Nanobody substitutions against a nucleoside diphosphate kinase regulator

The target is a nucleoside diphosphate kinase regulator from Burkholderiaceae.

Target sequence: MTATKTNTATLYLTELDVTRLERIASRADSAQLEDMLDSLLARATIVAPEEIPTDVVTMNTRLVCNLPGEQAPRNWTLVYPDAADFDAGRLSVLSPVGQALLGARAGQTVSYRLPDGREQQVSVAGIAFQPEASGQYTL

Starting nanobody, numbered sequentially along the chain: QVQLQESGGGLVQPGGSLRLSCAASGSISDFVFTGWYRQAPGKQRELVAAILGNGSTNYADSVKGRFTISRDNAKNTVYLQMNSLKPEDTAVYYCTALAPSSDKFYWGQGTQVTVSS

Predicted complex (target, then binder):
């Protein structure tokens, strides 16, 4: 599944998030995940956690999202797979929507593709908690 | 339990201004997300503006440069200053907030804004 982002802003990732994601990709034996990560890294500016802009969705970021056709926003935290619990709002970075949200900026709308081929959109209404903005660089 | 009450809506001519207020009955200083949504007749509810706990703001493209969200923690109030109003801004405006420990949004009952000549 390939996520599509509709944003002209610079794509930032933290060094720590990249390192952890590379480990996951290496262990997952998934060509699709490896291809997604390679594509993301080809576009990304990789920075120290202390240097990430505060409006970037990083790993363990809590964000408020709007979905088309829904009256209320969603409250999600973007997490690594072992911490995932969709019913509790902890969204795996390996999910289609999670892949689309990593590196997104507050105010951005991103697209992702469902298994049935339909394209869906999600808008980032805001970042409620970014670990790096709170000084939590190794969370 | 937090209750949110909007005020400041009304009828205004195109080009006019209004200031909406959202007063909280509980402590608003702890909210990680506070925002204004609006719903026009026959349309879906949409984000207008948000202010986060760290003070950063986000605006819908259709209101950028005309609307300003702000927060006064001492008064437990979030404001939406709306300038250069257009007929397409006509809607019921709702205040919402999210607490750090909650997966549930609090909502006000809404205030009507009508922009008509």
């Amino acid at each position: 599944m390939t996520a599509t982002k509709t944003n002209t802003a610079t794509l930032y990732l933290t060094e720590l998030d990249v390192t952890r994601l590379e480990r996951i990709a290496s262990r997952a034996d998934s060509a699709q995940l490896e291809d997604m990560l390679d594509s993301l890294l080809a576009r990304a500016t990789i920075v120290a956690p202390e240097e990430i802009p505060t409006d970037v969705v990083t790993m363990n970021t809590r964000l408020v999202c709007n979905l088309p056709g829904e009256q209320a926003p969603r409250n999600w935290t973007l997490v690594y797979p072992d911490a995932a619990d969709f019913d509790a709002g902890r969204l795996s970075v390996l999910s289609p929507v999670g892949q689309a949200l990593l590196g997104a900026r507050a105010g951005q709308t991103v697209s992702y593709r469902l298994p049935d081929g339909r394209e869906q959109q999600v808008s980032v209404a805001g970042i409620a908690f970014q670990p790096e903005a709170s000084g939590q660089y190794t969370l | 339990q937090v209750q949110l009450q909007e005020s400041g809506g009304g009828l205004v001519q195109p080009g006019g201004s209004l200031r909406l207020s959202c007063a909280a009955s509980g402590s608003i200083s702890d909210f990680v997300f506070t925002g204004w949504y609006r719903q026009a007749p026959g349309k879906q509810r949409e984000l207008v503006a948000a202010i986060l706990g760290n003070g950063s703001t986000n605006y819908a493209d259709s209101v950028k440069g005309r609307f300003t969200i702000s927060r006064d923690n001492a008064k437990n109030t979030v404001y939406l200053q709306m300038n250069s109003l257009k007929p397409e801004d006509t809607a019921v405006y709702y205040c919402t907030a999210l607490a750090p420990s909650s997966d549930k949004f609090y909502w006000g009952q809404g205030t009507q804004v009508t922009v008509s000549s």

All structures and outcomes here come from computation, and none is measured.

The first variant combines F33Y in CDR1 with L98I in CDR3 and is expected to be a much weaker binder than the starting design, our initial reference. In the reference, F33 rests on target V64 and A125, and L98 on target N75. The variant cannot be placed reliably on the target, so neither the added hydroxyl nor the shifted branch can be singled out.

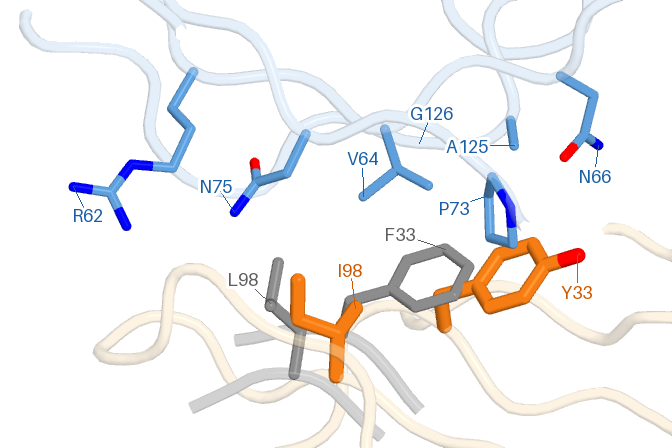
F33Y and L98I near target V64, N75 and A125, with old side chains gray, new ones orange and target residues blue. The close-ups each come from a single predicted structure, whose polar contacts are dashed; the description keeps to bonds found in a majority of the models.

F33W with L98K, at the same positions, is predicted to be strongly deleterious. Again no dependable binding mode emerges. A larger ring may crowd target V64 and A125, or lysine may be a poor substitute for a nonpolar contact with target N75.

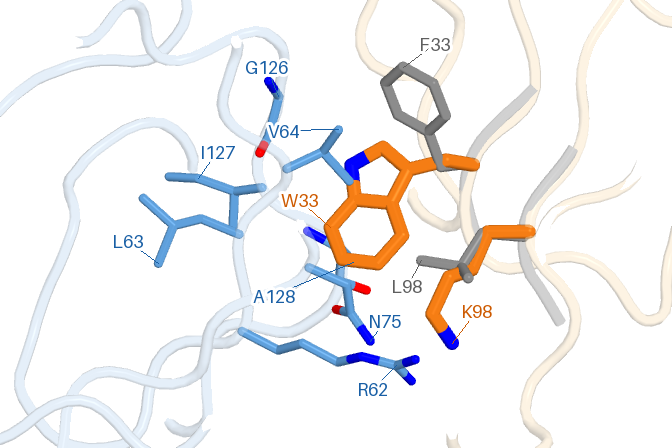
F33W and L98K, laid onto the earlier design's pose, near target R62, V64 and N75.

V32E in CDR1 with P100Q in CDR3 gives a predicted gain. E32 keeps valine's contact with target A128 and adds a salt bridge to target R62. Q100 has no lasting contact, so the backbone hydrogen bond from P100 to R62 is lost, as are a similar bond from binder S102 and the packing of binder Y37 on target P73. The salt bridge may outweigh these losses, but removing proline could also help the loop. This variant becomes the reference.

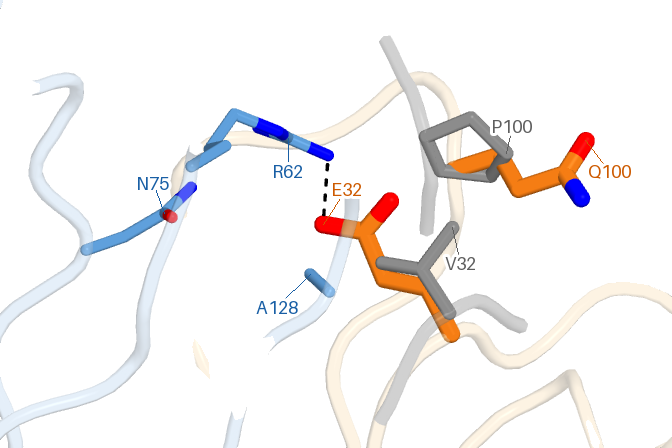
V32E and P100Q with target R62, N75 and A128.

L98I alone is expected to reduce affinity sharply. Both isomers lie against target N75, so the contacts do not explain the loss. Isoleucine branches nearer the backbone and may fit CDR3 less well.

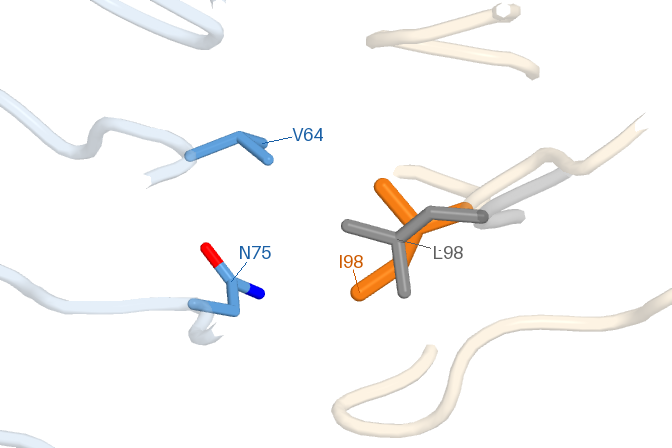
L98I beside target V64 and N75.

Q100R is predicted to be beneficial. Neither glutamine nor arginine touches the target consistently, but binder D103 now forms a salt bridge with target R62 and a hydrogen bond with target N75. The effect is probably indirect, through the arrangement of CDR3. R100 joins the reference.

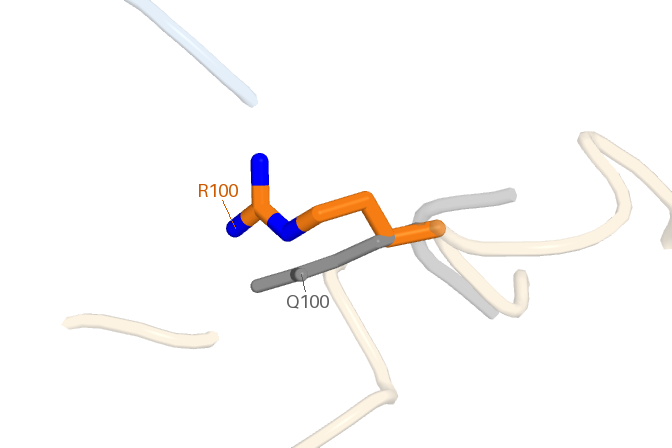
Q100R, with no target residue close enough to be drawn.

Pairing F33L with L52F in CDR2 makes a far poorer predicted binder. L33 still reaches target V64 but no longer A125. F52 adds target A128 to leucine's contacts with G126 and I127, while framework R45 of the binder leaves target Q71. Reduced coverage at 33 or excess bulk at 52 could be responsible.

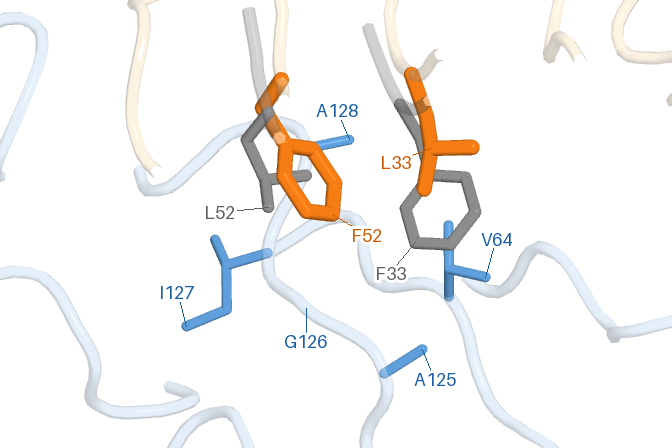
F33L and L52F with target V64 and A125 through A128.

F105M in CDR3 brings a large predicted loss. The phenylalanine spans target V64, P73, R74 and N75, and with methionine the complex has no reliable placement. A flexible hydrophobic chain apparently cannot replace a broad, rigid ring here.

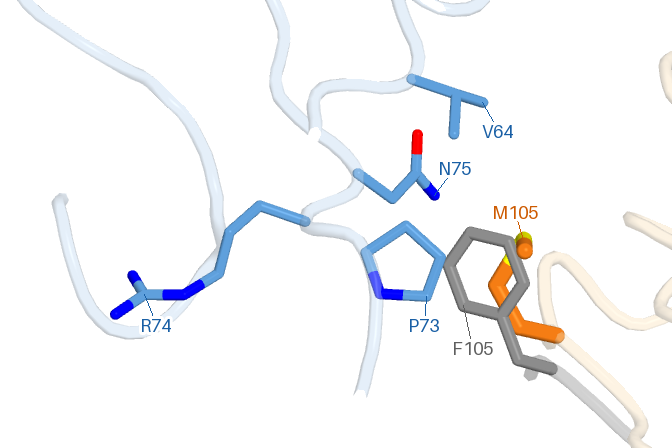
F105M with target V64, P73, R74 and N75.

L98I with D103R, both in CDR3, is expected to bind much more weakly. I98 remains against target N75. The aspartate's salt bridge to target R62 and hydrogen bond to N75 disappear, and both R103 and R100 of the binder now put positive charge near R62. Repulsion is plausible, but L98I was already very costly alone, so the share due to D103R is unknown.

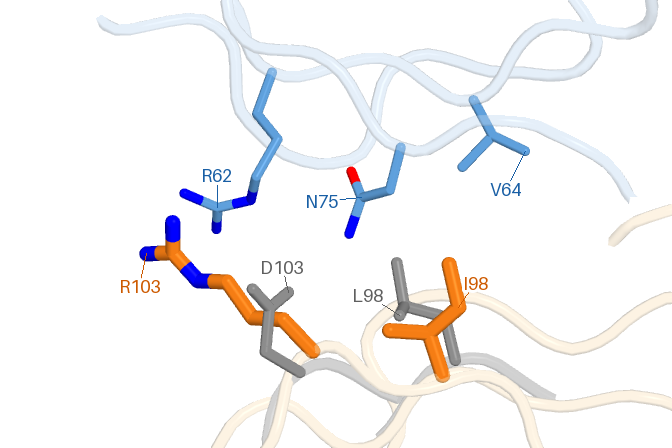
L98I and D103R near target R62, V64 and N75.

E32D with A50V in CDR2 is predicted to be highly deleterious. The shorter aspartate keeps the salt bridge to target R62 but loses glutamate's packing on R62 and A128. Position 50 only grazes target A125 with either side chain, and binder R45 trades packing on target Q71 for a backbone hydrogen bond. Lost packing at 32 or crowding at 50 might account for the result.

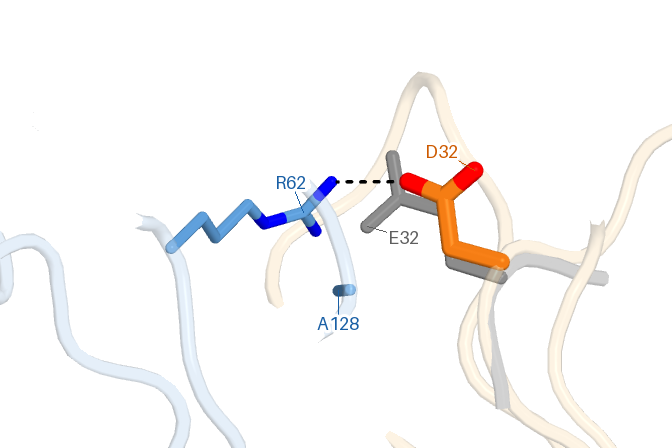
E32D beside target R62 and A128.

L52V is expected to enhance affinity. Valine preserves the contacts with target G126 and I127, and binder F33 now reaches G126 too, although binder R45 loses its packing on target Q71. Glycine leaves the target strand exposed, and a smaller residue at 52 may let the ring settle closer to it. V52 is carried forward.

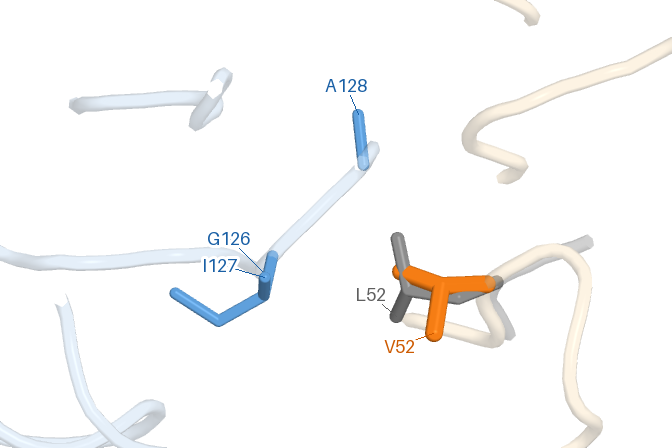
L52V against target G126, I127 and A128.

With F105Y the predicted loss is large. Tyrosine retains target V64, P73 and N75 and adds a hydrogen bond to N75, but it gives up R74, and binder F33 loses target G126. Accommodating the hydroxyl may displace the neighboring packing.

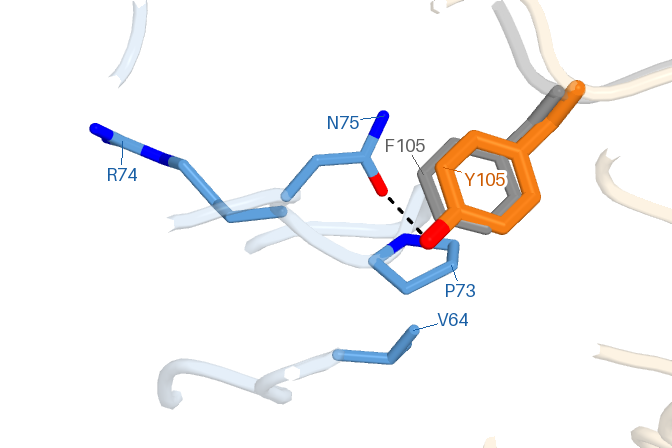
F105Y with target V64, P73, R74 and N75.

F105W is predicted to be neutral, and the reference keeps F105. Like tyrosine, tryptophan contacts target V64, P73 and N75, hydrogen bonds to N75 and loses R74. These direct contacts therefore cannot explain why the two rings fare so differently. One possible reason is that tryptophan leaves binder F33 on target G126.

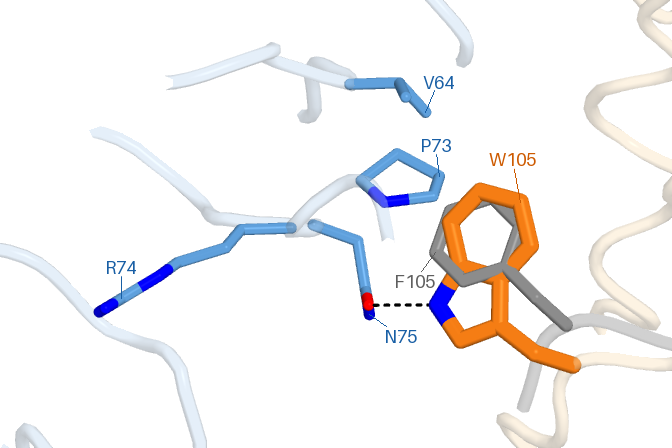
F105W with target V64, P73, R74 and N75.

L98D with D103Y yields a poorer predicted binder. D98 replaces leucine's packing on target N75 with a hydrogen bond and adds a salt bridge to target R62. Y103 lies against N75, where aspartate made a hydrogen bond. The new polar bonds may not repay the cost of stripping water from D98, though the tyrosine could also be at fault.

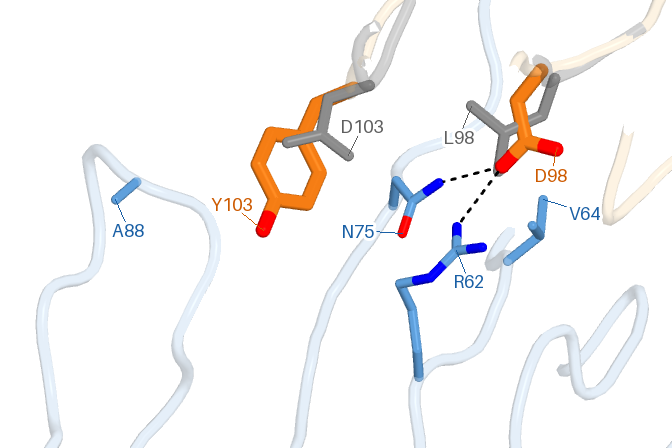
L98D and D103Y near target R62, V64 and N75.

T34S in CDR1 leaves predicted affinity essentially unchanged. Neither residue makes a persistent contact with the target, consistent with a methyl group that matters little. The reference keeps T34.

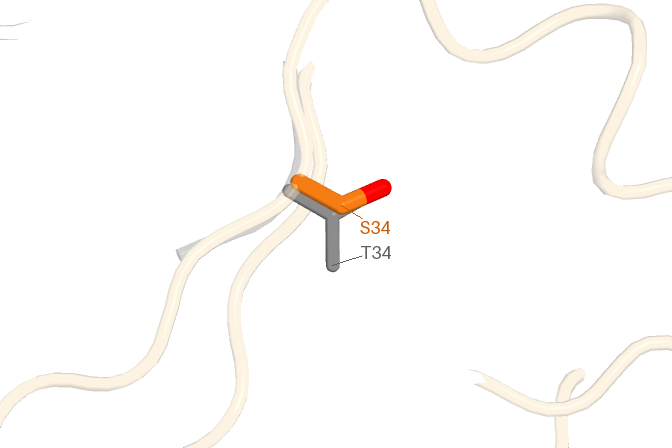
T34S, with no target residue close enough to be drawn.

E32R is expected to be a weaker binder. Glutamate packs on target R62 and A128 and pairs with the charge of R62. With arginine the nanobody is modelled in a different pose, where R32 forms salt bridges with target E22 and D38 and rests on target L37 and L41. Repulsion from R62 may disfavor the original arrangement.

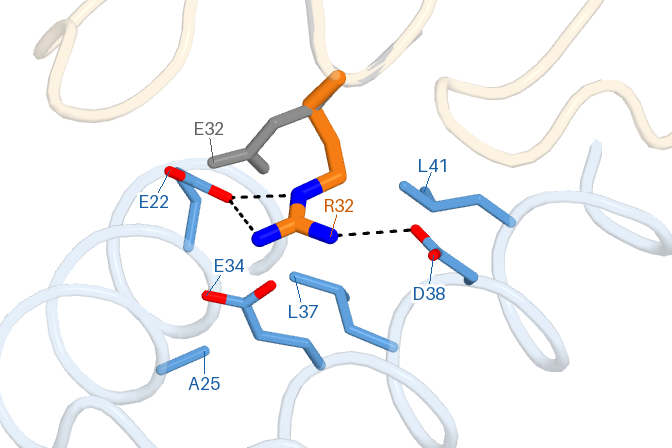
E32R, with the old binder laid onto the new pose, near target E22, L37, D38 and L41.

F33V is expected to reduce affinity greatly. The reference ring covers target V64, A125 and G126, whereas the valine variant finds no trustworthy pose. This single substitution suggests that a small hydrophobic residue cannot fill the space between these target residues.

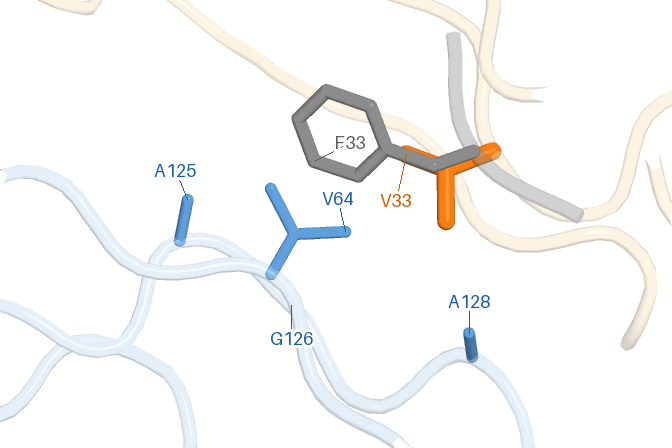
F33V, laid onto the earlier design's pose, near target V64, A125 and G126.

E32V with T34S is a better predicted binder and becomes the reference. Restoring valine removes the salt bridge to target R62 while keeping the contact with A128, and the backbone of binder R100 gains a hydrogen bond to R62. S34 stays clear of the target. Since T34S alone was neutral, E32V is the likelier contributor, although the two may cooperate. The salt bridge is thus dispensable in this background, and it need not have caused the earlier gain from V32E with P100Q.

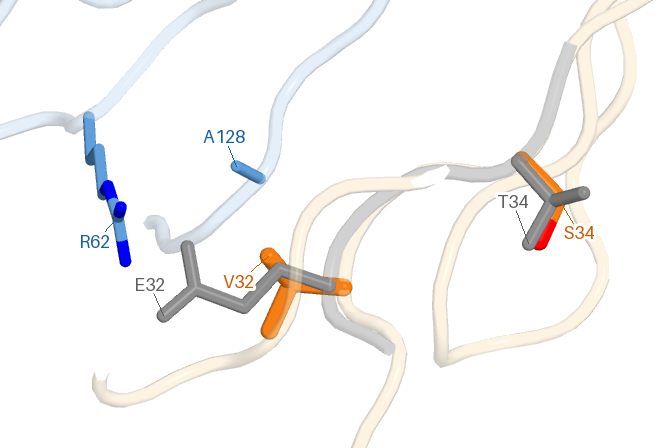
E32V and T34S with target R62 and A128.

This variant is the best overall and is predicted to bind far more strongly than the start, with a confidently modelled interface. Its net substitutions are T34S, L52V and P100R.

Final sequence: QVQLQESGGGLVQPGGSLRLSCAASGSISDFVFSGWYRQAPGKQRELVAAIVGNGSTNYADSVKGRFTISRDNAKNTVYLQMNSLKPEDTAVYYCTALARSSDKFYWGQGTQVTVSS

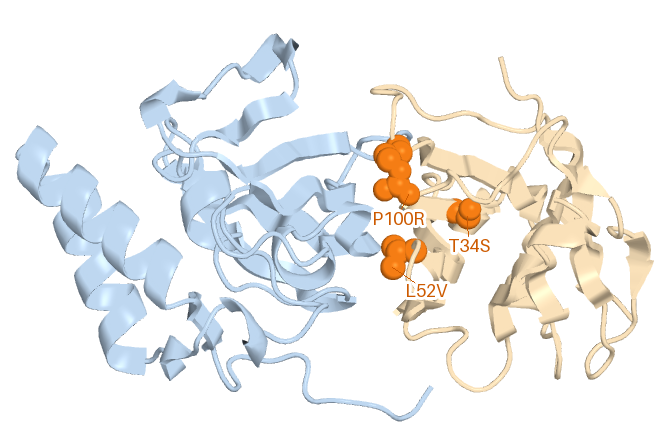
The final complex, with the target pale blue, the binder pale orange and side chains that differ from the start as orange spheres.

The predictions favor a binder that covers the target's strands with two aromatic rings: F33 over V64, A125 and G126, and F105 over V64, P73, R74 and N75. Tryptophan is tolerated at 105, but tyrosine and methionine are not, and every variant that replaces F33 fares badly. Around the rings, the preferred residues are aliphatic: valine at 32 against target A128, valine at 52 against target G126 and I127, and leucine at 98 against target R62 and N75.

Target R62 is best met by backbone hydrogen bonds from binder R100 and S102, with arginine at 100 preferred to glutamine, apparently for indirect reasons. Position 34 accepts serine or threonine. Binder Y37, Q44 and N58 hydrogen bond to target N66 and the backbones of G69 and A125, respectively, while binder R45, L47 and W107 add packing, though none of these positions is tested. The predictions argue against isoleucine at 98, against arginine at 32, and against giving up well-fitted packing merely to add a hydrogen bond or salt bridge.